Scientist: The target is phosphopantetheine adenylyltransferase.

Target sequence: MTLAVCPGSFDPVTFGHLDVFARAASLFDEVVILVAHNSSKNPLFSPRQRVEFIREEVRHMANVRVEDFGGLLVDFCRDIRADAIVKGLRSAVDLDAEYPMALMNREISGIETVFLVGDPAKGHIASSLVKDVARHKGDVRSFVPARVARALEEEMQ

Starting binder: SEEEEEDLSDFEREARAEHIKVLKALNKRSGEFTNEQILRFLELMMIFPHFYSEDDLKTMERLEKRALQ

A model of the two together, with the target as the first chain:
């Protein structure tokens, strides 16, 4: 039985993220989506809010669960005996930023990092850009689930 | 520092956060790492020197000196 961990801030979760979760769920026996605490000094949504946004979208996936964690990623992965860290990849620039961390995680715990290429139609808009669009009163409904879009609108009032 | 954070992509911001968690582990849990591992991790972290505050860089420098003794 293989177990993947999909880590990220997910502040908020986007359709690009959800696409990667679905792809991971098709490749691994179990998937834990891990909402990282303290990814930024100024998160828009609390870890609890971010977990619930994701849970609503993935509840139909029997092999997927959502958790939050504030510590070192590999400590979490070791504690649950995860087989891989899985991340979505949009560009070569994203890979450069992930490469040192993947090497360090392997050295610390032996865990491999697997990169999945998501649907480019869903994955080109980052959470930070979604927040910026919402901040300027733009329509984000094509990028994030409806509950997330409503929460963004409420935060920007 | 806030201006530096706004210039980072989401991937870079998340990577930076994890790099800083590793740095804290090297500092607070140093007995869990060999000197060779500490030096390798510092080298890898410095691929992206703009991730780190001056305090982070001072911590890295101290760890490096200790690992080289």
């Amino acid at each position: 039985m293989t177990l993947a961990v999909c880590p990220g801030s997910f502040d908020p979760v986007t359709f690009g993220h959800l696409d990667v979760f679905a792809r991971a769920a098709s490749l691994f026996d179990e998937v834990v989506i891990l909402v990282a605490h303290n990814s930024s000094k100024n998160p828009l949504f609390s870890p609890r809010q971010r977990v619930e946004f994701i849970r609503e979208e993935v509840r139909h996936m029997a092999n997927v669960r959502v958790e939050d964690f504030g510590g070192l990623l590999v400590d979490f992965c070791r504690d649950i005996r995860a087989d891989a860290i899985v991340k979505g990849l949009r560009s070569a620039v994203d890979l450069d930023a992930e490469y040192p961390m993947a090497l360090m995680n392997r050295e610390i715990s032996g865990i491999e990092t697997v990169f999945l290429v998501g649907d480019p139609a869903k994955g080109h808009i980052a959470s930070s850009l979604v927040k910026d669009v919402a901040r300027h009163k733009g329509d984000v409904r094509s990028f994030v689930p409806a509950r997330v879009a409503r929460a963004l609108e409420e935060e920007m009032q | 520092s806030e201006e530096e954070e706004e210039d980072l992509s989401d991937f870079e911001r998340e990577a930076r956060a994890e790099h800083i968690k590793v740095l804290k582990a090297l500092n607070k849990r140093s007995g869990e790492f060999t000197n060779e591992q500490i030096l390798r991790f510092l080298e890898l972290m410095m691929i992206f020197p703009h991730f780190y505050s001056e305090d982070d860089l001072k911590t890295m420098e101290r760890l490096e000196k200790r690992a080289l003794q």

Colleague: All structures and changes in binding here are computed predictions, not measurements.

Scientist: Should I prioritize S9->T + F48->M? The binder's S9 has no steady contact, while its F48 rests on target D96, A97 and P100.

Colleague: No, predicted binding falls sharply, so the starting design remains the parent, the best so far. The variant has no reliable modelled pose. Losing the aromatic ring may matter, but the two substitutions can't be separated.

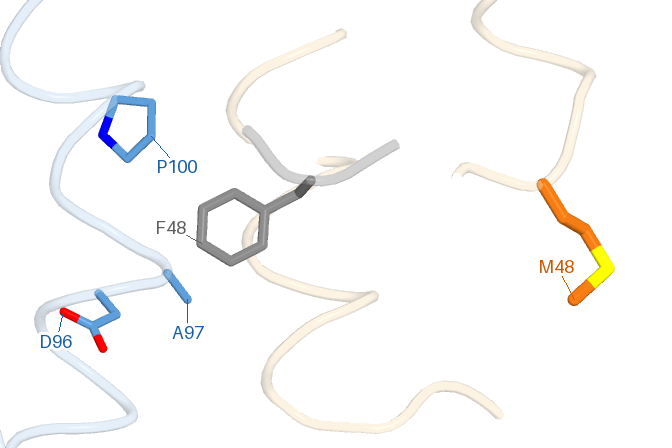
F48->M near target D96, A97 and P100, overlaid on the parent's pose, with the old side chain gray, the new one orange and target residues blue. The close-ups each come from a single predicted structure, whose polar contacts are dashed; the discussion ignores those that don't recur across predictions.

Scientist: Next claim: F41->L makes a better binder. F41, in the binder's second helix, packs against target M104, E107 and I108. Agree or disagree?

Colleague: Agree, it is predicted to bind better and becomes the parent. Leucine keeps all three contacts. Binder Q37 and R40 add contacts with target E107, though a few in the first helix are lost. The smaller hydrophobe may let the second helix settle more comfortably.

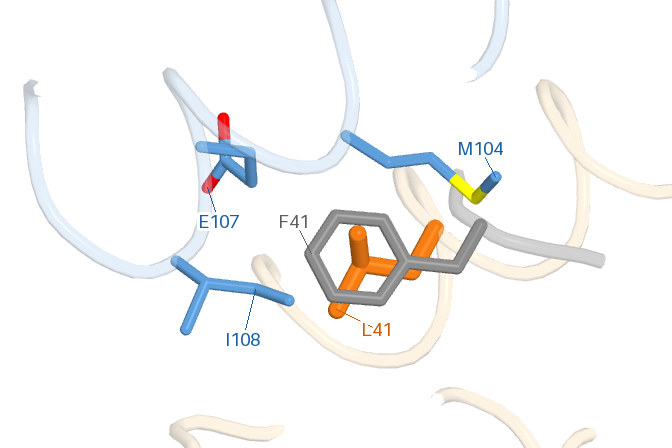
F41->L beside target M104, E107 and I108.

Scientist: Would D10->S + E18->T be a gain or a loss? Both sit in the first helix. D10 touches target A126 and hydrogen-bonds to S127 and S128. E18 bonds to the target's L73 backbone and packs against L73 and M101.

Colleague: A large predicted loss. Serine keeps only a bond to target S128, and threonine only the M101 contact. Carboxylates are good partners for backbone NH groups, and removing two probably loosens this helix.

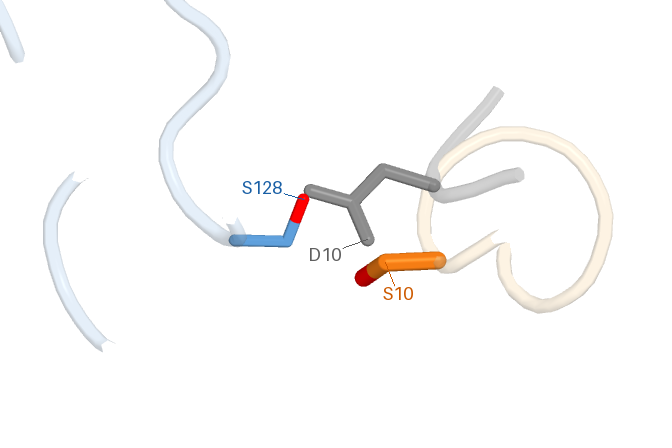
D10->S beside target S128, with the parent overlaid on the new pose.

Scientist: Is E14->Q + Q37->N worth prioritizing? Binder E14 lies against target G8 and S9, hydrogen-bonding to the serine and its backbone. Q37 touches target E107 and bonds to its backbone.

Colleague: No, modelled binding drops steeply. Glutamine only grazes target G8, S9 and K87, while asparagine bonds to E107 but loses the packing and backbone bond. The S9 loop may want a charged acceptor, though either substitution could contribute.

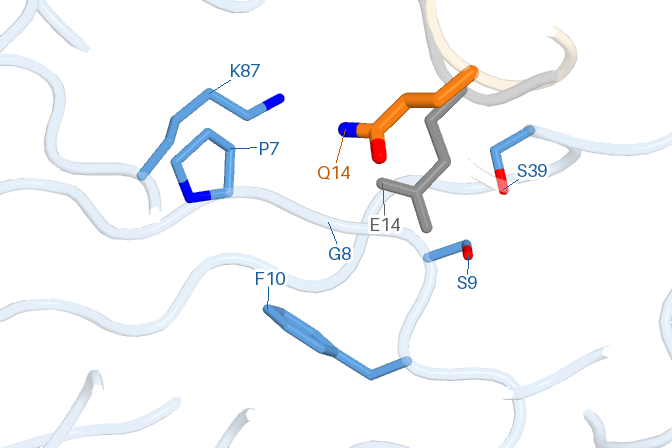
E14->Q near target G8, S9, F10, S39 and K87.

Scientist: Suppose I claim F33->T improves on the parent. F33, in the loop between the binder's helices, leans on target I108.

Colleague: I disagree; predicted binding is far worse. Threonine makes no lasting contact, the pose shifts, and binder D10 loses its bonds to target S128. This substitution stands alone, so the ring appears to help position the whole binder.

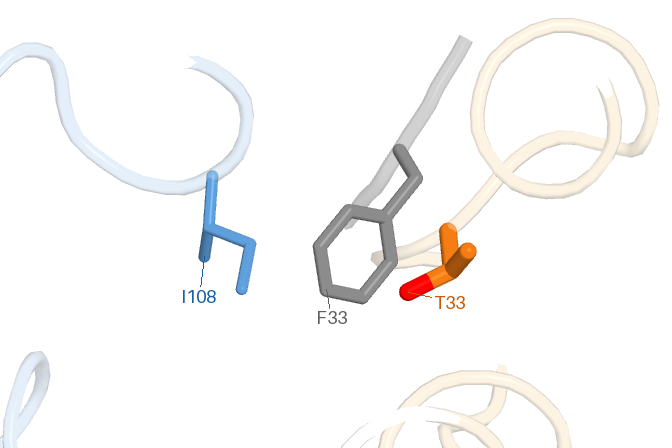
F33->T beside target I108.

Scientist: Gain or loss for R29->H? Binder R29 forms a salt bridge with target D75, although it also lies near the positive R78.

Colleague: A predicted loss. Histidine has no steady contact, and binder D10 comes away from target A126. Shorter and mostly neutral, histidine presumably can't replace the salt bridge, which seems to outweigh the nearby like charge.

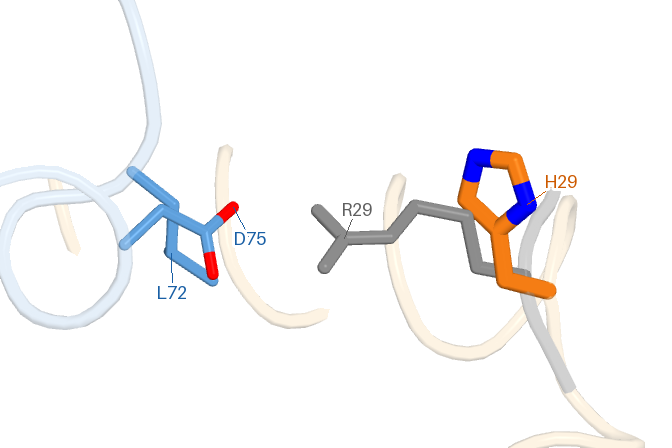
R29->H near target L72 and D75.

Scientist: Should E14->L + A17->I go on my shortlist? Binder E14 bonds to target S9, and A17 touches target S39.

Colleague: No, binding is expected to fall. Isoleucine reaches target N38 as well as S39, but leucine only brushes S9 and S39. Its side chain can't hydrogen-bond, and the added packing probably doesn't compensate.

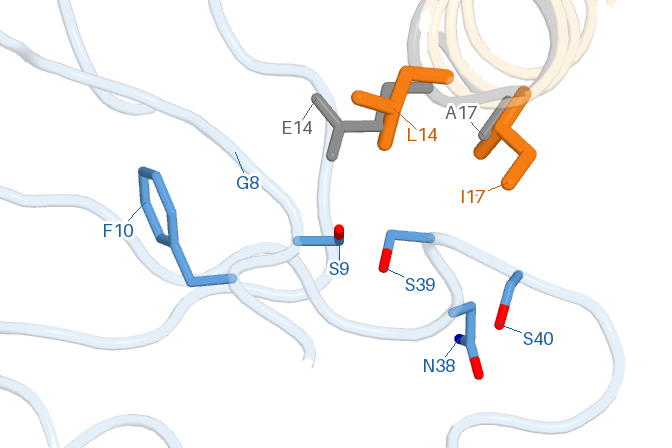
E14->L + A17->I near target G8, S9, N38 and S39.

Scientist: Claim: R13->K + E18->I beats the parent. Binder R13 rests on target S40, while E18 bonds to the target's L73 backbone and touches M101.

Colleague: Disagree; it is predicted to bind much worse. Lysine loses the S40 contact, and isoleucine keeps only M101. As with threonine at 18, the L73 bond disappears, which is a plausible cause, though neither was tried alone.

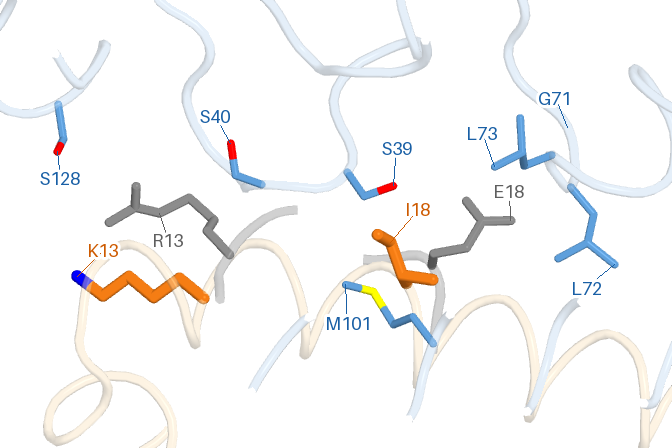
R13->K + E18->I near target S40, L73 and M101.

Scientist: Which way does E12->L + R29->T go? Binder E12 hardly reaches target A97, and R29 pairs with target D75.

Colleague: It is a computed loss. Leucine stays just as peripheral, while threonine loses the salt bridge. Binder E32 now lies near target D75, acid against acid, and Q37 loses hold of target E107. Together with the histidine result, this suggests a positive charge belongs at 29.

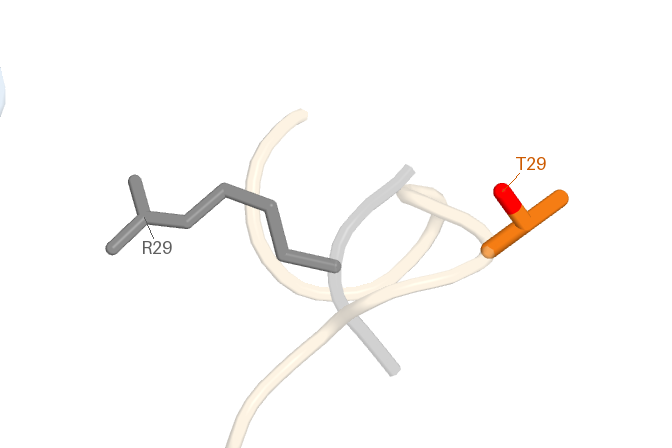
R29->T with the parent overlaid on the new pose and no target residue close enough to draw.

Scientist: Would you prioritize Q37->R + L44->I? In the second helix, Q37 bonds to the target's E107 backbone, and L44 packs against target L103 and M104.

Colleague: No, predicted binding falls. Arginine adds a salt bridge with E107, and isoleucine adds a contact with target P100, so the contacts don't explain it. Isoleucine's branching near the backbone may suit the helix less well.

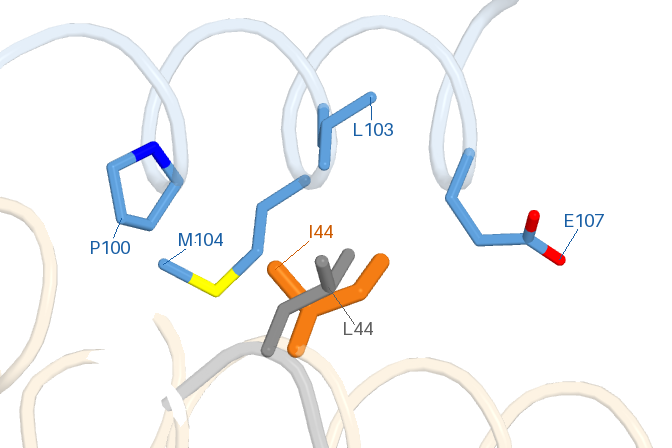
L44->I beside target P100, L103, M104 and E107.

Scientist: Agree or disagree that E14->R + A25->L binds better? Binder E14 holds the target's S9 loop, and A25 just grazes target L72.

Colleague: Disagree; the prediction is far worse. Leucine packs against target L72 and I108, but arginine finds no stable partner. The pose shifts, and binder D10 loses its bond to the target's S128 backbone. Charge reversal is a likely cause, though the extra bulk at 25 could also move the helix.

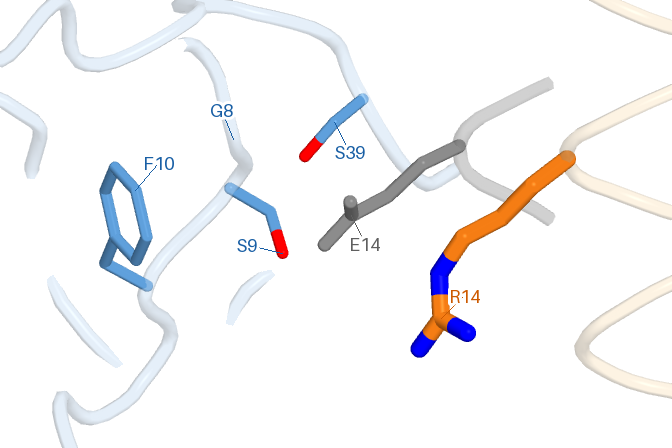
E14->R near target G8, S9, F10 and S39.

Scientist: Is F11->H + I47->M a gain or a loss? Binder F11 lies against target D94 and E98, and I47 against target P100.

Colleague: A predicted gain, and both enter the parent. Histidine keeps its contacts and adds a hydrogen bond to E98, while methionine reaches target Y99 as well as P100. A polar side chain plausibly suits two acids better than phenylalanine does, but either substitution could be responsible.

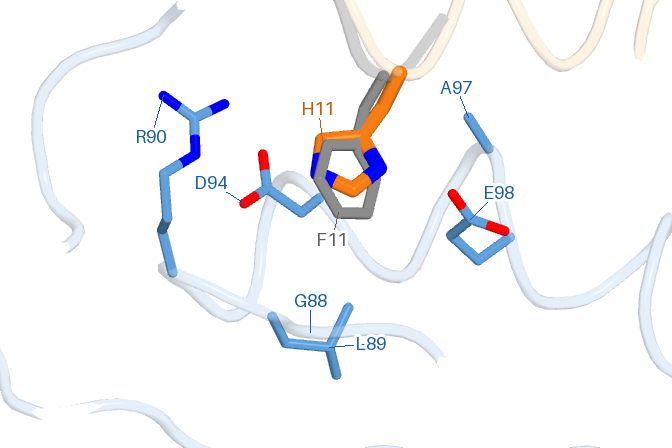
F11->H among target G88, L89, R90, D94, A97 and E98.

Scientist: Does H11->T + A15->V deserve priority? Binder H11 touches target D94 and bonds to E98, and A15 sits on target A97.

Colleague: Yes, modelled binding rises, and this becomes the parent. Threonine touches both acids and bonds to D94. Valine spans target A97 and M101, and binder V22 picks up target M104, although M47 loses Y99 and F48 loses D96. A small hydrogen-bond donor and a fuller hydrophobic contact may both help.

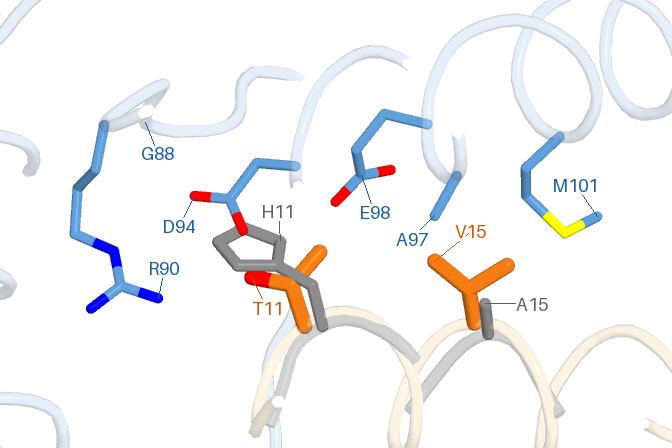
H11->T + A15->V beside target D94, A97, E98 and M101.

Scientist: My claim is that E14->D + R40->T binds better. Binder E14 bonds to target S9, and R40 forms a salt bridge with target E107.

Colleague: Disagree; it is predicted to be about equal, so the parent stays. Aspartate keeps the S9 bonds and adds one to target S39. Threonine touches E107 without the salt bridge. Either acid seems workable at 14, though a gain there could be masking a loss at 40.

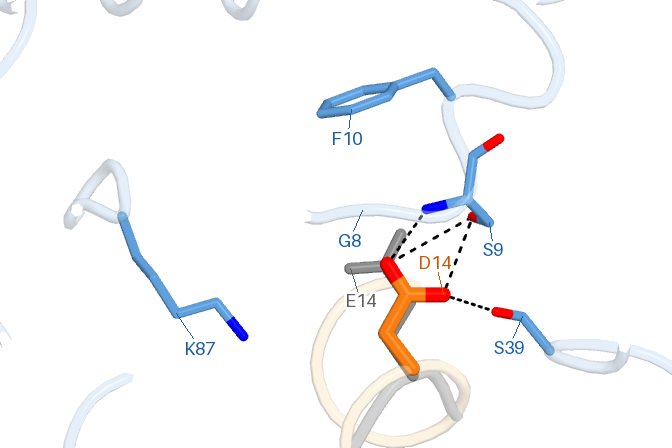
E14->D near target G8, S9, S39 and K87.

Scientist: Would V15->D + M45->E help or hurt? Binder V15 covers target A97 and M101, and M45 touches target M104.

Colleague: It is predicted to hurt. Aspartate gains a salt bridge with target K87, but gives up the packing and sits near the acidic E98. Glutamate still touches M104. Placing charges against these nonpolar surfaces probably costs more than the bridge returns.

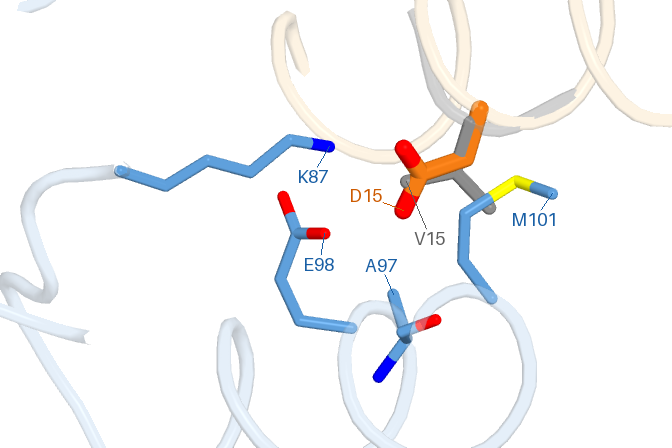
V15->D near target K87, A97, E98 and M101.

Scientist: Should I put E18->F + V22->F near the front? Binder E18 bonds to the target's L73 backbone, and V22 nestles among target L72, M104 and I108.

Colleague: No, expected binding falls a long way. F18 touches target M101, M104 and N105 but loses the L73 bond, and F22 reaches only the residues valine did. Binder K21 trades a backbone bond to target H37 for one to G70. Crowding by two rings may compound the missing bond at 18.

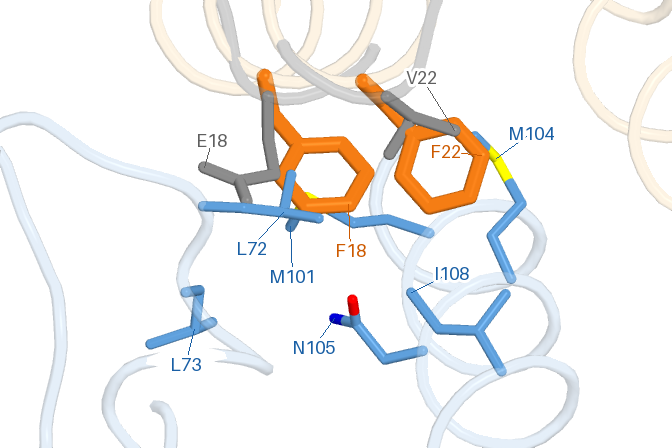
E18->F + V22->F among target L72, L73, M101, M104, N105 and I108.

Scientist: Claim: H19->Y + L41->V is the better binder. Binder H19 touches target M104, and L41 touches target M104, E107 and I108.

Colleague: Disagree; it binds worse in the prediction. Tyrosine adds target M101, but valine no longer reaches I108. Leucine may be the best-fitting size, between phenylalanine and valine, although tyrosine could share the blame.

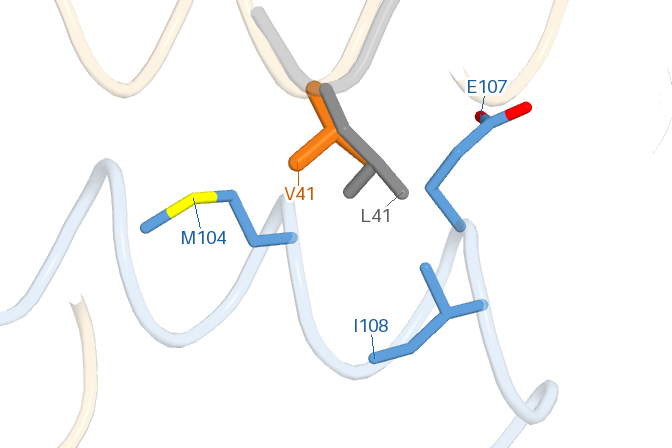
L41->V beside target M104, E107 and I108.

Scientist: Gain or loss for E5->W? E5, in the binder's N-terminal loop, has no steady target contact in the parent.

Colleague: Neither; predicted binding is about the same, and the parent stays. Tryptophan finds no lasting contact either, and a large hydrophobe presumably offers little without a surface to cover.

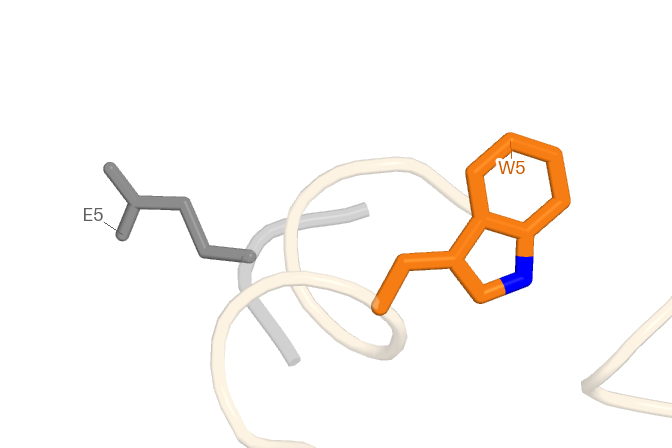
E5->W with the parent overlaid on the new pose and no target residue close enough to draw.

Scientist: Which design comes out best overall?

Colleague: The one carrying F11->T + A15->V + F41->L + I47->M. It is predicted to bind far better than the start, with a confidently modelled interface.

Its sequence: SEEEEEDLSDTEREVRAEHIKVLKALNKRSGEFTNEQILRLLELMMMFPHFYSEDDLKTMERLEKRALQ

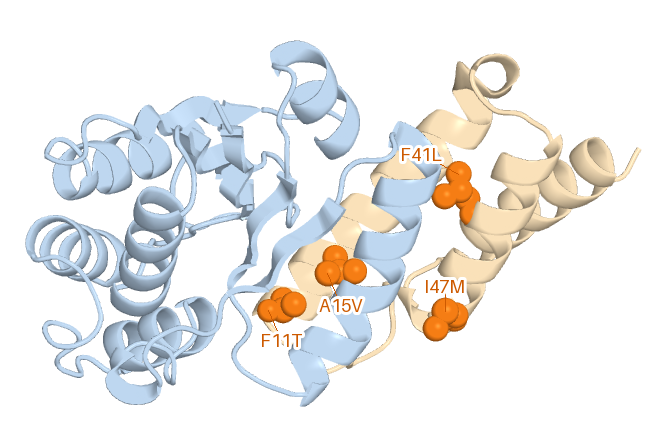
The final complex, with the target pale blue, the binder pale orange and side chains that differ from the start as orange spheres.

Scientist: So what does this target want from a binder?

Colleague: The predictions favor polar anchors along the binder's first helix: D10 for target S127 and S128, an acid at 14 for target S9, E18 for the target's L73 backbone, and R29 for target D75. A small polar residue at 11 appears to suit target D94 and E98. Apart from R29, that evidence comes from paired substitutions.

They also favor well-sized hydrophobes: binder V15 on target A97 and M101, V22 and L41 around target M104 and I108, and the F33 ring on target I108. Binder L44, M45, M47 and F48 cover the target's helix from A97 to M104. The clearest single-substitution evidence supports leucine at 41 and keeping phenylalanine at 33.

The predictions argue against removing the anchoring charges, reversing the charge at 14, putting acids at 15 and 45 together, or crowding 18 and 22 with rings. Extra contacts alone are a poor guide, since both steps that add a salt bridge lower predicted binding.